Nanobody design against a DUF721 domain-containing protein from Desulfurella

A tryptophan on a helix is the landmark of this site on the target, a DUF721 domain-containing protein from Desulfurella. Around it lie helical residues, many of them isoleucines, and loops that mix polar and hydrophobic side chains. The binder is a 115-residue nanobody. Every complex described here is a model, and every binding outcome is a prediction drawn from those models, not a measurement.

Target sequence: MALVDISTATFDLLKDLGLERAVYIVKAKDIFRQLNFDENSVCVLNYKEGTLTLGVCNSIWHQEIENIKDIIIKKLNELSSDLKFDTIVVKEINL

Starting nanobody: QVQLVESGGALVQPGGSLRLSCAASGFTFPIGIMRWYRQAPGKEREWVAGMFVPVDYISYEDSVKGRFTISRDDARNTVYLQMNSLKPEDTAVYYCNVLARGEYWGQGTQVTVSS

Co-folded model of the target and the binder:
Amino acid sequence: MALVDISTATFDLLKDLGLERAVYIVKAKDIFRQLNFDENSVCVLNYKEGTLTLGVCNSIWHQEIENIKDIIIKKLNELSSDLKFDTIVVKEINL
Amino acid sequence: QVQLVESGGALVQPGGSLRLSCAASGFTFPIGIMRWYRQAPGKEREWVAGMFVPVDYISYEDSVKGRFTISRDDARNTVYLQMNSLKPEDTAVYYCNVLARGEYWGQGTQVTVSS
């Protein structure tokens, strides 16, 4: 998925159409991409009110993300200017 | 084809130092985790050190903390294990392990610490 650069006017339009949650997900993806995970191994599925949902490709990656959640959260908050990351939920998916 | 090649294993005296290298080739995706394991004769393979690359998080097994240092050279796609103050109980075959989309193992390099 290509990154989308959202201007204030575009964001206000999307908000008026009831699509503002999609904007927050795009923002979370942009921040997460800065960590340079392989998108075929770990990707962002959702973001809502401080909860980031990550999809992982197998049980090995599931365990590895669980082991280091607090470090990932700390790094994401250091990179973010306007989103807060409180917790990570991990789901195994077919990537 | 993905390959991991360890090198640098040798016979050294107690108190000596060695630097192990693991050259990774054939990866078309970012490497997520780089690790060193070791296996002494008649024992289970044990984790020694690891690097979680996306967040630059490094960890060590307690018995090697302060003596061993894991590092990497991104340009050469190589991970290192600097081993100082070596003891006879460090004698083992040392294996490189990489987690990308899948998990990969090297063939190992022998380290022997003996007077």

Numbering runs sequentially along each chain, not by an antibody scheme. Mutations are always in the nanobody, and each design is compared with the parent, the best design so far. At the outset, the nanobody's CDR1 meets target D38 and E64, CDR2 covers a hydrophobic patch between target L35 and I71, and CDR3 lies by target I60 and W61.

Design 1. What does F29Y/Y57N/L99F, one mutation in each CDR, do? Prediction: it is computed to be strongly unfavorable. In the parent, F29 rests against target D38, Y57 against target I68 and I71, and L99 against target I60 and W61. The variant has no reliable modeled pose. Lost hydrophobic cover at 57 or crowding at 99 could be responsible, but the mutations cannot be separated.

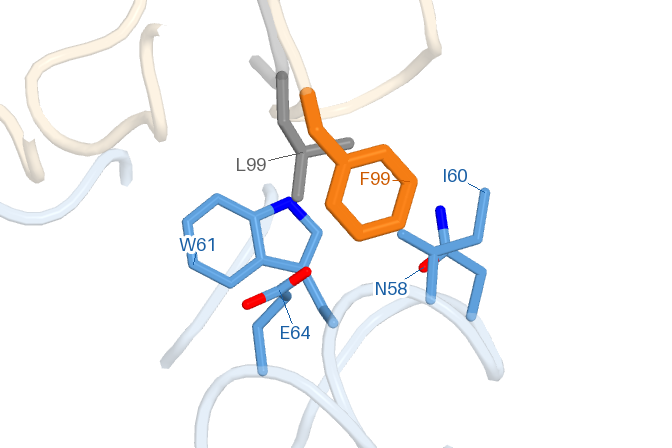
L99F is overlaid on the parent's pose near target N58, I60, W61 and E64, with the old side chain gray, the new one orange and target residues blue. Each close-up shows one of several predicted models, with close polar atoms joined by dashes; some don't hold up in repeat predictions, and the text doesn't count them.

Design 2. How does R35Y in CDR1 fare? Prediction: this mutation is computed to be highly unfavorable. R35 forms a salt bridge with target E64, and with tyrosine there the nanobody cannot be placed with confidence. Tyrosine has no positive charge, so the charge pair is probably an important anchor.

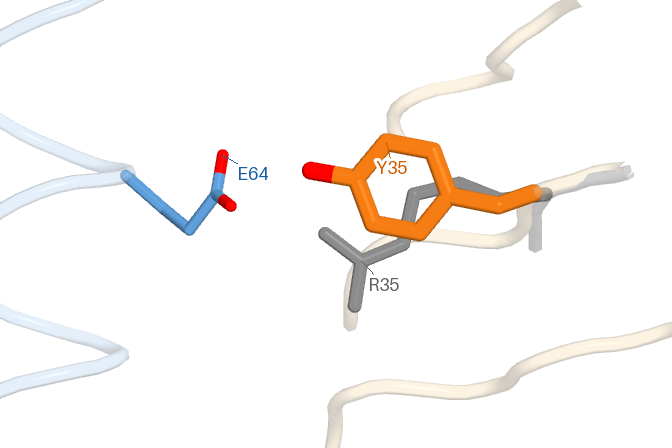
R35Y is overlaid on the parent's pose beside target E64.

Design 3. What follows from G32P/I33M in CDR1? Prediction: the pair is computed to be unfavorable. G32 only grazes target W61, whereas proline packs against it, and methionine keeps the contact of I33 with target E64. Nanobody L99 gains E64, but F52 loses it and P30 leaves target D38. A stiffer, bulkier loop may displace its neighbors.

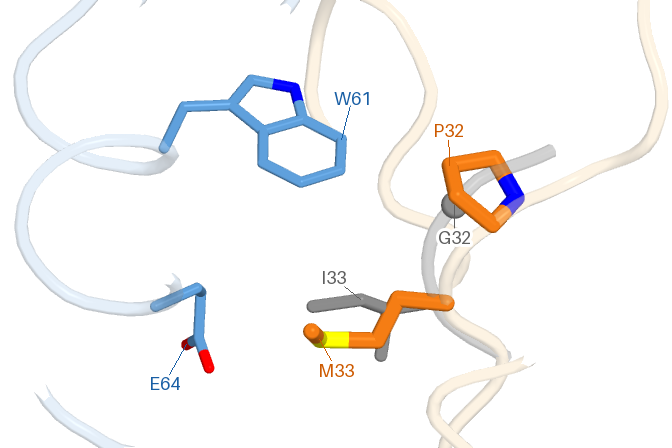
G32P and I33M are shown with target W61 and E64.

Design 4. What is the effect of P30S/Y57W, in CDR1 and CDR2? Prediction: the effect is computed to be very unfavorable. The parent sets P30 against target D38 and Y57 against target I68 and I71, while the variant's placement is uncertain. Serine may loosen the loop, or tryptophan may fit the isoleucines poorly.

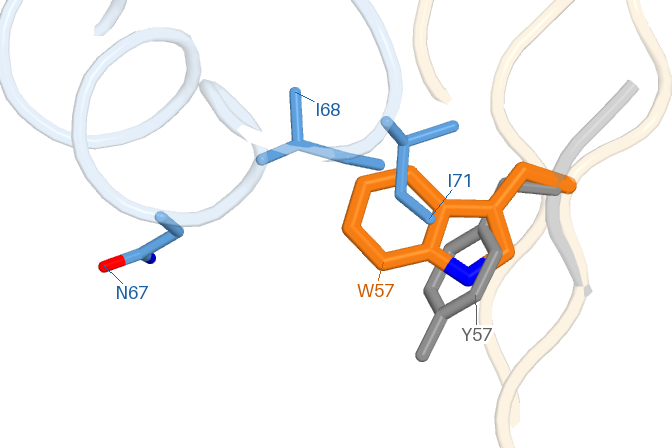
Y57W is overlaid on the parent's pose near target N67, I68 and I71.

Design 5. How does F29N in CDR1 compare with the parent? Prediction: it is computed to be favorable, and this design becomes the parent. Phenylalanine simply leans on target D38. Asparagine keeps that contact and adds a hydrogen bond, so an amide plausibly suits the acidic neighbor better in this version of the loop.

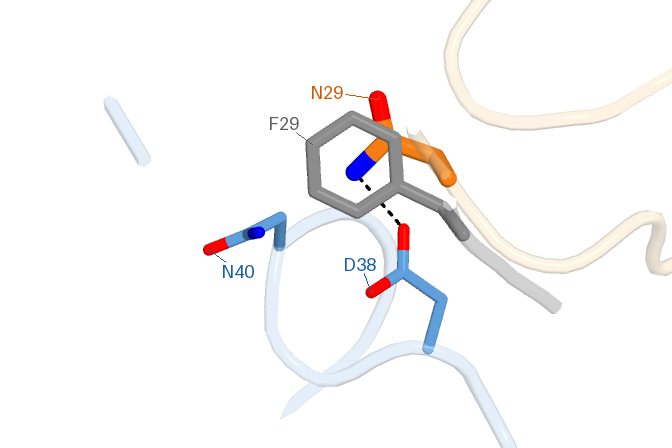
F29N is shown with target D38 and N40.

Design 6. What happens with P54F/Y57T in CDR2? Prediction: the combination is computed to be unfavorable. P54 touches target L35 and F37, while phenylalanine spreads over N36, F37, D38 and W61. Threonine gives up the packing of Y57 on target I68 and I71, merely brushing I71 and K75. Nanobody V55 trades target L35 and I72 for F37 and a backbone hydrogen bond to K75, and F52 loses F37. The gains apparently fail to repay the lost hydrophobic packing.

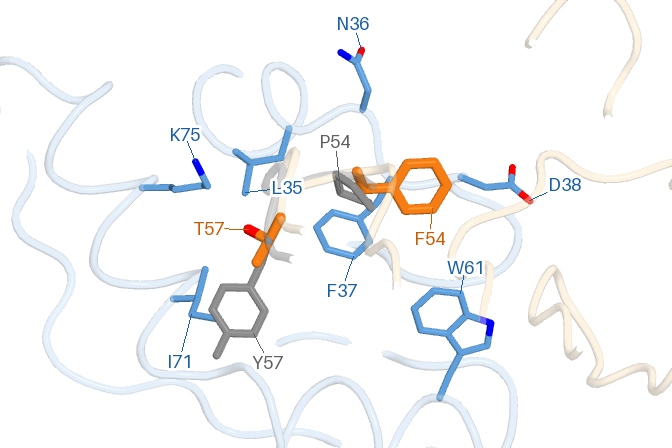
P54F and Y57T are shown with target L35, N36, F37, D38, W61, I71 and K75.

Design 7. What comes of F52Y/L99I, in CDR2 and CDR3? Prediction: the pair is computed to be favorable, and both mutations are carried forward. F52 packs against target F37, W61, E64 and I68. Tyrosine keeps the last two and hydrogen bonds to E64 and N67. Isoleucine at 99 covers target I60, W61 and E64, as leucine does. Nanobody V55 shifts from target L35 and I72 to F37, and Y57 leaves I68. The new hydrogen bonds are a plausible explanation, though neither mutation is tested alone.

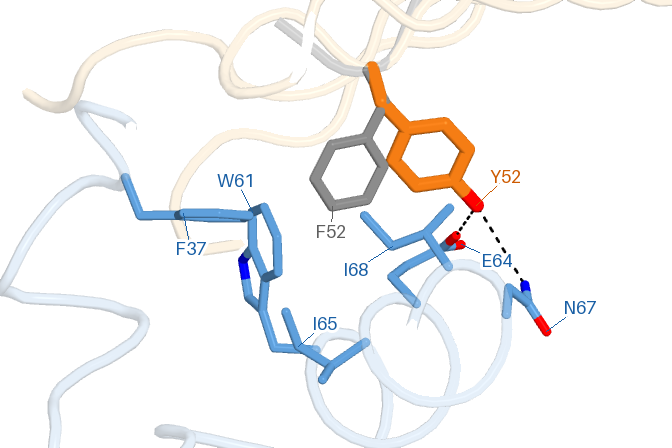
F52Y is shown with target F37, W61, E64, I65, N67 and I68.

Design 8. How does Y52E/A100L/R101H, in CDR2 and CDR3, perform? Prediction: it is computed to be strongly unfavorable. Y52 hydrogen bonds to target E64 and N67, and the A100 backbone to target W61. R101 bonds to the backbones of target N40 and L95, packs against C57, and uses its own backbone to bond to N58. No dependable pose emerges for the variant. Glutamate near E64 may be repelled, but the CDR3 mutations could also contribute.

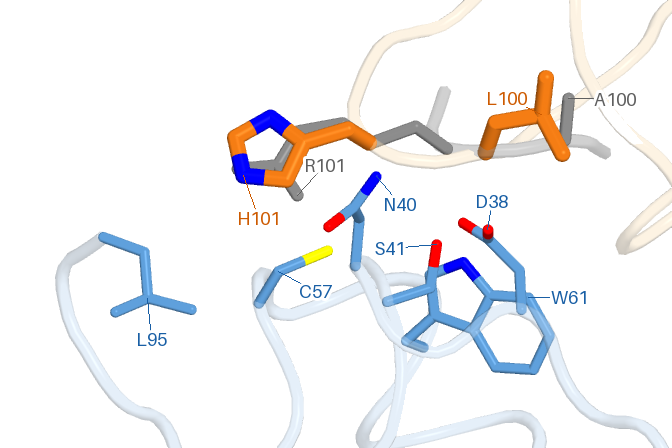
A100L and R101H are shown with target D38, N40, S41, C57, W61 and L95.

Design 9. What does P30S/Y52M/R101S, spanning the three CDRs, do? Prediction: this set is computed to be highly unfavorable. The model yields no trustworthy arrangement, so the new contacts are unknown. Methionine cannot reproduce the bonds of Y52 to target E64 and N67, and serine lacks both the rigidity of P30 beside target D38 and the reach of R101 toward target L95. Any of these might matter.

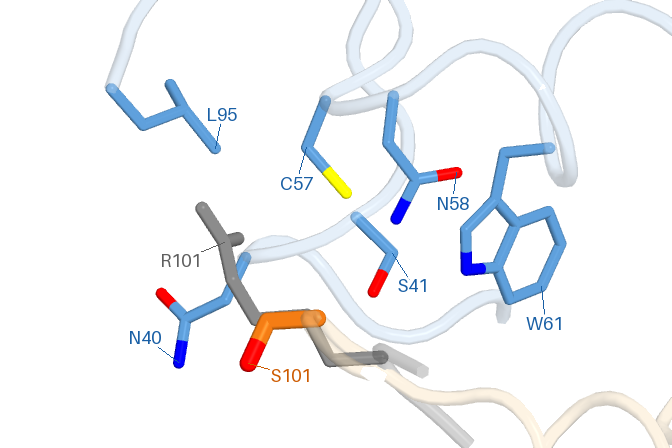
R101S is shown with target N40, S41, C57, N58, W61 and L95.

Design 10. What is the result of G32R/I33V/P54A, in CDR1 and CDR2? Prediction: the trio is computed to be favorable and becomes the parent. Where glycine hardly reaches target W61, arginine packs against W61 and F37 and hydrogen bonds to the N36 backbone. Valine at 33 keeps target W61 but drops E64, and alanine at 54 retains proline's contacts with target N36 and F37. Arginine's long chain and polar tip seem suited to this mixed surface, and the smaller neighbors may give it room, but the credit belongs to the set.

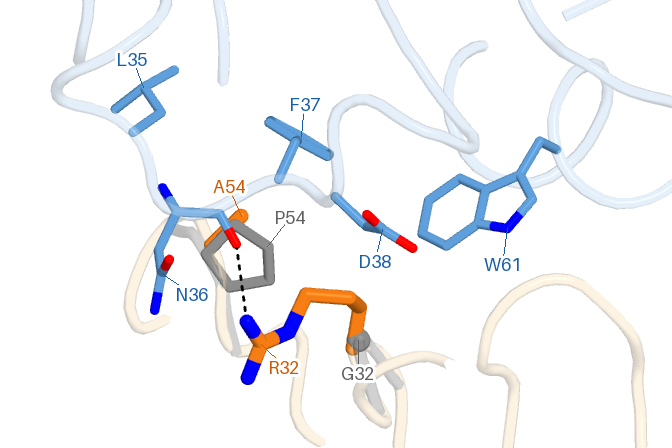
G32R and P54A are shown with target L35, N36, F37, D38 and W61.

Design 11. How does Y57F/I99E, in CDR2 and CDR3, fare? Prediction: it is computed to be very unfavorable. Y57 lies against target I71 and I99 against target I60, W61 and E64, but the variant's position is unresolved. Phenylalanine keeps the ring, so the likelier cause is a negative charge placed on hydrophobic residues and beside another glutamate.

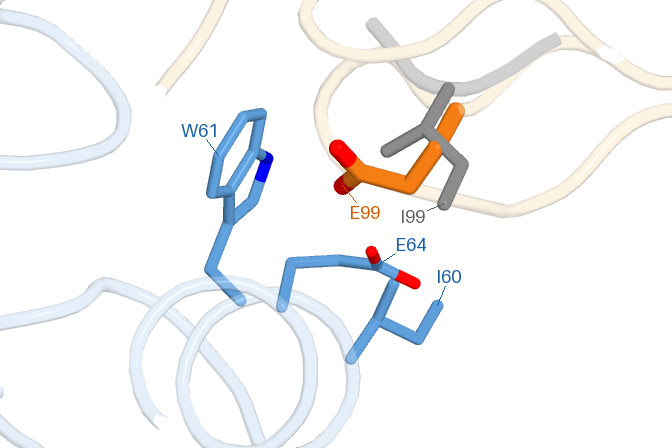
I99E is overlaid on the parent's pose near target I60, W61 and E64.

Design 12. What follows from A54Y in CDR2? Prediction: the mutation is computed to be unfavorable. Alanine touches target N36 and F37. Tyrosine adds W61, I68, I72 and a backbone-to-backbone hydrogen bond with N36, and nanobody Y57 regains I68. However, nanobody V33 loses W61, and Y52 loses both its packing and its hydrogen bond with target E64. The large ring seems to gain contacts at the expense of more useful ones.

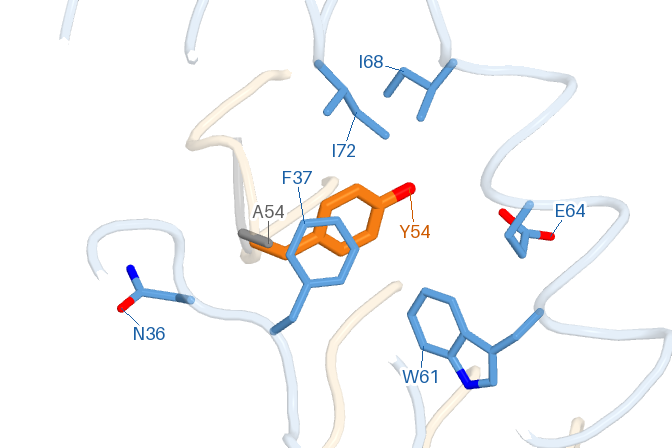
A54Y is shown with target N36, F37, W61, E64, I68 and I72.

Design 13. What happens with R35I/I99K, in CDR1 and CDR3? Prediction: the pair is computed to be strongly unfavorable. Isoleucine cannot form the salt bridge of R35 with target E64, and lysine brings a charge to where I99 packs against target I60 and W61. No convincing pose remains. As in design 2, losing R35 may be enough, and a lysine near E64 does not rescue the design.

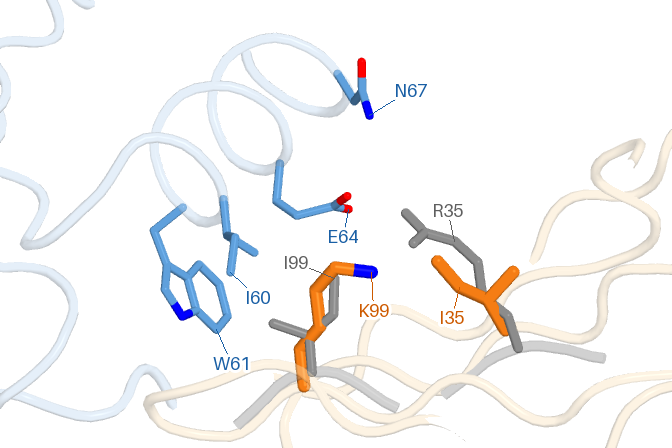
R35I and I99K are shown with target I60, W61, E64 and N67.

Design 14. What is the effect of V55F in CDR2? Prediction: it is computed to be highly unfavorable. Valine packs against target F37, I71 and K75, with a backbone hydrogen bond to K75. Phenylalanine adds L35 and I72 but lacks that bond. Nanobody Y57 picks up target I68, while N29 loses its bond to D38, Y52 its bond to N67, and R32 its packing against F37. The extra bulk probably shifts the nanobody across the site.

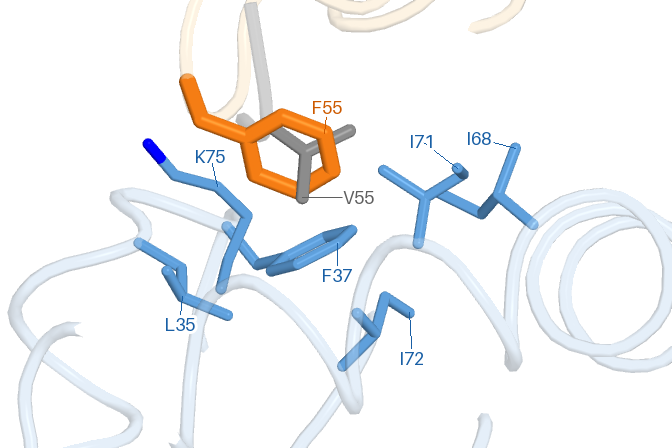
V55F is shown with target L35, F37, I68, I71, I72 and K75.

Design 15. How does Y52I/A100W/R101L, in CDR2 and CDR3, compare? Prediction: this set is computed to be very unfavorable. The model cannot settle on a binding position. The side chains that hydrogen bond to target E64 and N67 (Y52) and to target N40 and L95 (R101) become nonpolar. Tryptophan may also crowd the spot where the A100 backbone bonds to target W61. Their shares in the outcome are unknown.

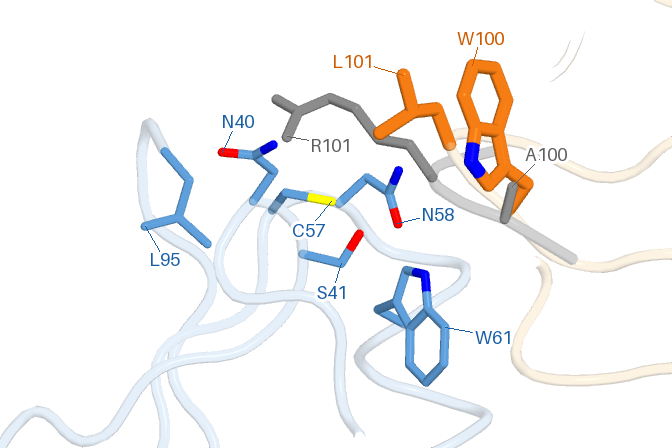
A100W and R101L are overlaid on the parent's pose near target N40, S41, C57, N58, W61 and L95.

Design 16. What does N29F in CDR1 do? Prediction: it is computed to be roughly neutral, and the parent keeps N29. The hydrogen bond to target D38 disappears, phenylalanine settles against target N40, and nanobody R32 now touches D38. R32, absent in design 5, may compensate, suggesting that the value of asparagine depends on its neighbors.

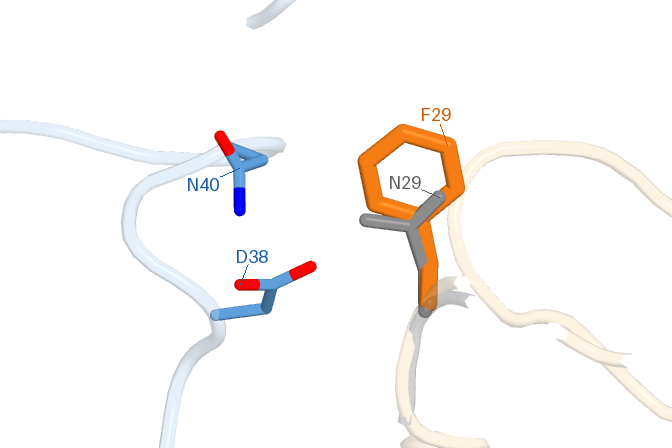
N29F is shown with target D38 and N40.

Design 17. What comes of N29T/A54I/E103M, one mutation per CDR? Prediction: the combination is computed to be strongly unfavorable. Threonine scarcely reaches target D38, losing the hydrogen bond. Isoleucine at 54 keeps target F37 and swaps N36 for W61, and methionine packs against target I60, which E103 only skims. Nanobody R32 and V55 both lose F37, and V33 loses W61. Crowding at 54 would agree with designs 6 and 12, but is not isolated here.

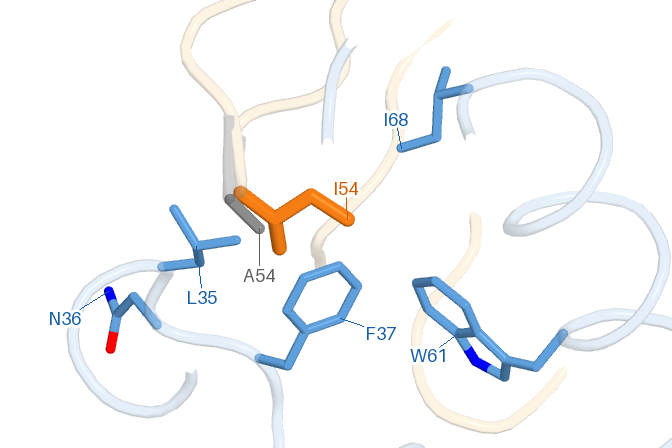
A54I is shown with target L35, N36, F37, W61 and I68.

Design 18. How does V33K in CDR1 perform? Prediction: this mutation is computed to be highly unfavorable. Valine sits against target W61, and the lysine variant has no well-defined pose. Although target E64 is nearby, a long, charged side chain probably fits poorly between the tryptophan and the nanobody's own arginines.

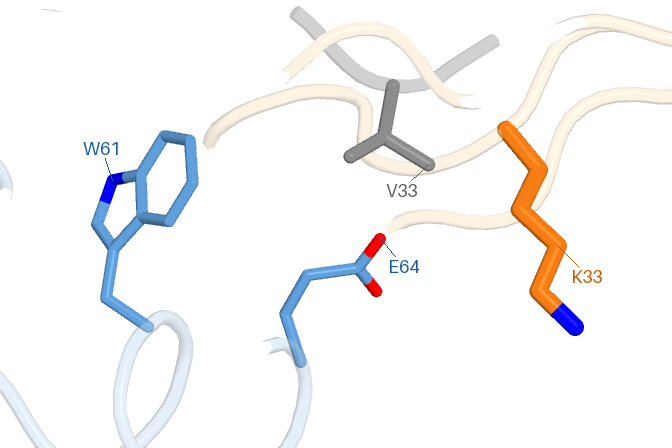
V33K is shown with target W61 and E64.

Design 19. What is the result of R101I in CDR3? Prediction: it is computed to make little difference, and R101 stays. Isoleucine gives up arginine's hydrogen bonds to the backbones of target N40 and L95, but packs against N40, S41 and C57 and keeps the backbone bond to N58. Packing can apparently replace those polar contacts, so losing arginine need not explain designs 8, 9 and 15.

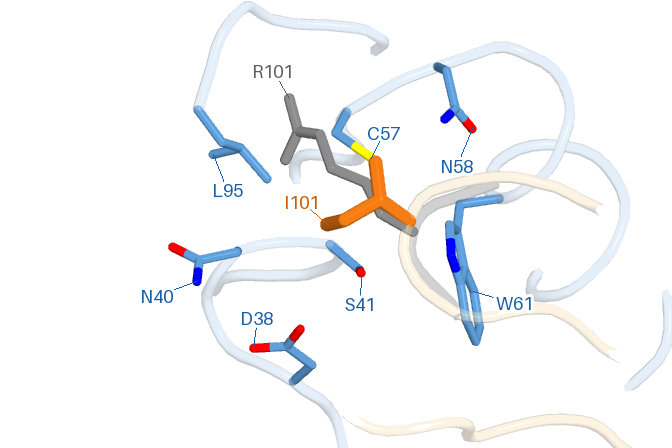
R101I is shown with target D38, N40, S41, C57, N58, W61 and L95.

The best design overall is design 10, which carries F29N/G32R/I33V/F52Y/P54A/L99I. It is computed to be far more favorable than the starting nanobody, and its interface is modeled with confidence.

Final nanobody: QVQLVESGGALVQPGGSLRLSCAASGFTNPIRVMRWYRQAPGKEREWVAGMYVAVDYISYEDSVKGRFTISRDDARNTVYLQMNSLKPEDTAVYYCNVIARGEYWGQGTQVTVSS

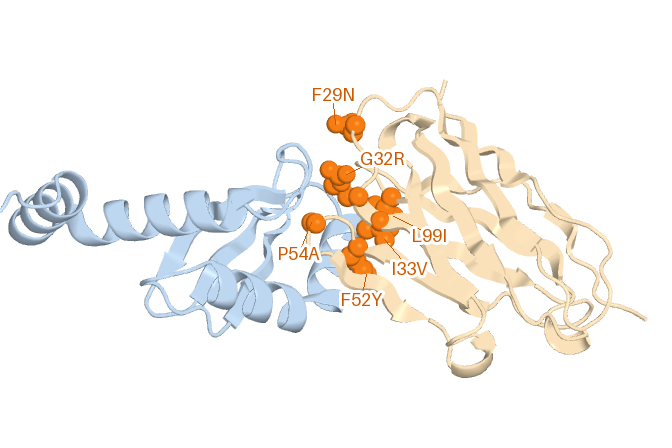
The final complex shows the target in pale blue, the nanobody in pale orange and the side chains that differ from the start as orange spheres.

What does this target want from a binder? The predictions favor close packing around target W61, with polar partners for target E64. On the nanobody, that means a positive R35 for the salt bridge and a tyrosine at 52 that bonds to target E64 and N67. Target W61 is met by compact hydrophobic residues at 33 and 99, by the A100 backbone, and by R32, which also reaches the target's N36–F37 loop.

Across target F37, I71 and K75, the predictions favor small side chains at nanobody positions 54 and 55. Y57 and P30 are worth keeping, although neither is tested alone. The edges allow more choice: asparagine or phenylalanine at 29, and arginine or isoleucine at 101. The changes to avoid are removing the charge at 35, enlarging 54 or 55, and placing a charge at 33 or, less certainly, at 99. Extra contacts are not predicted to help when they displace the existing packing and hydrogen bonds.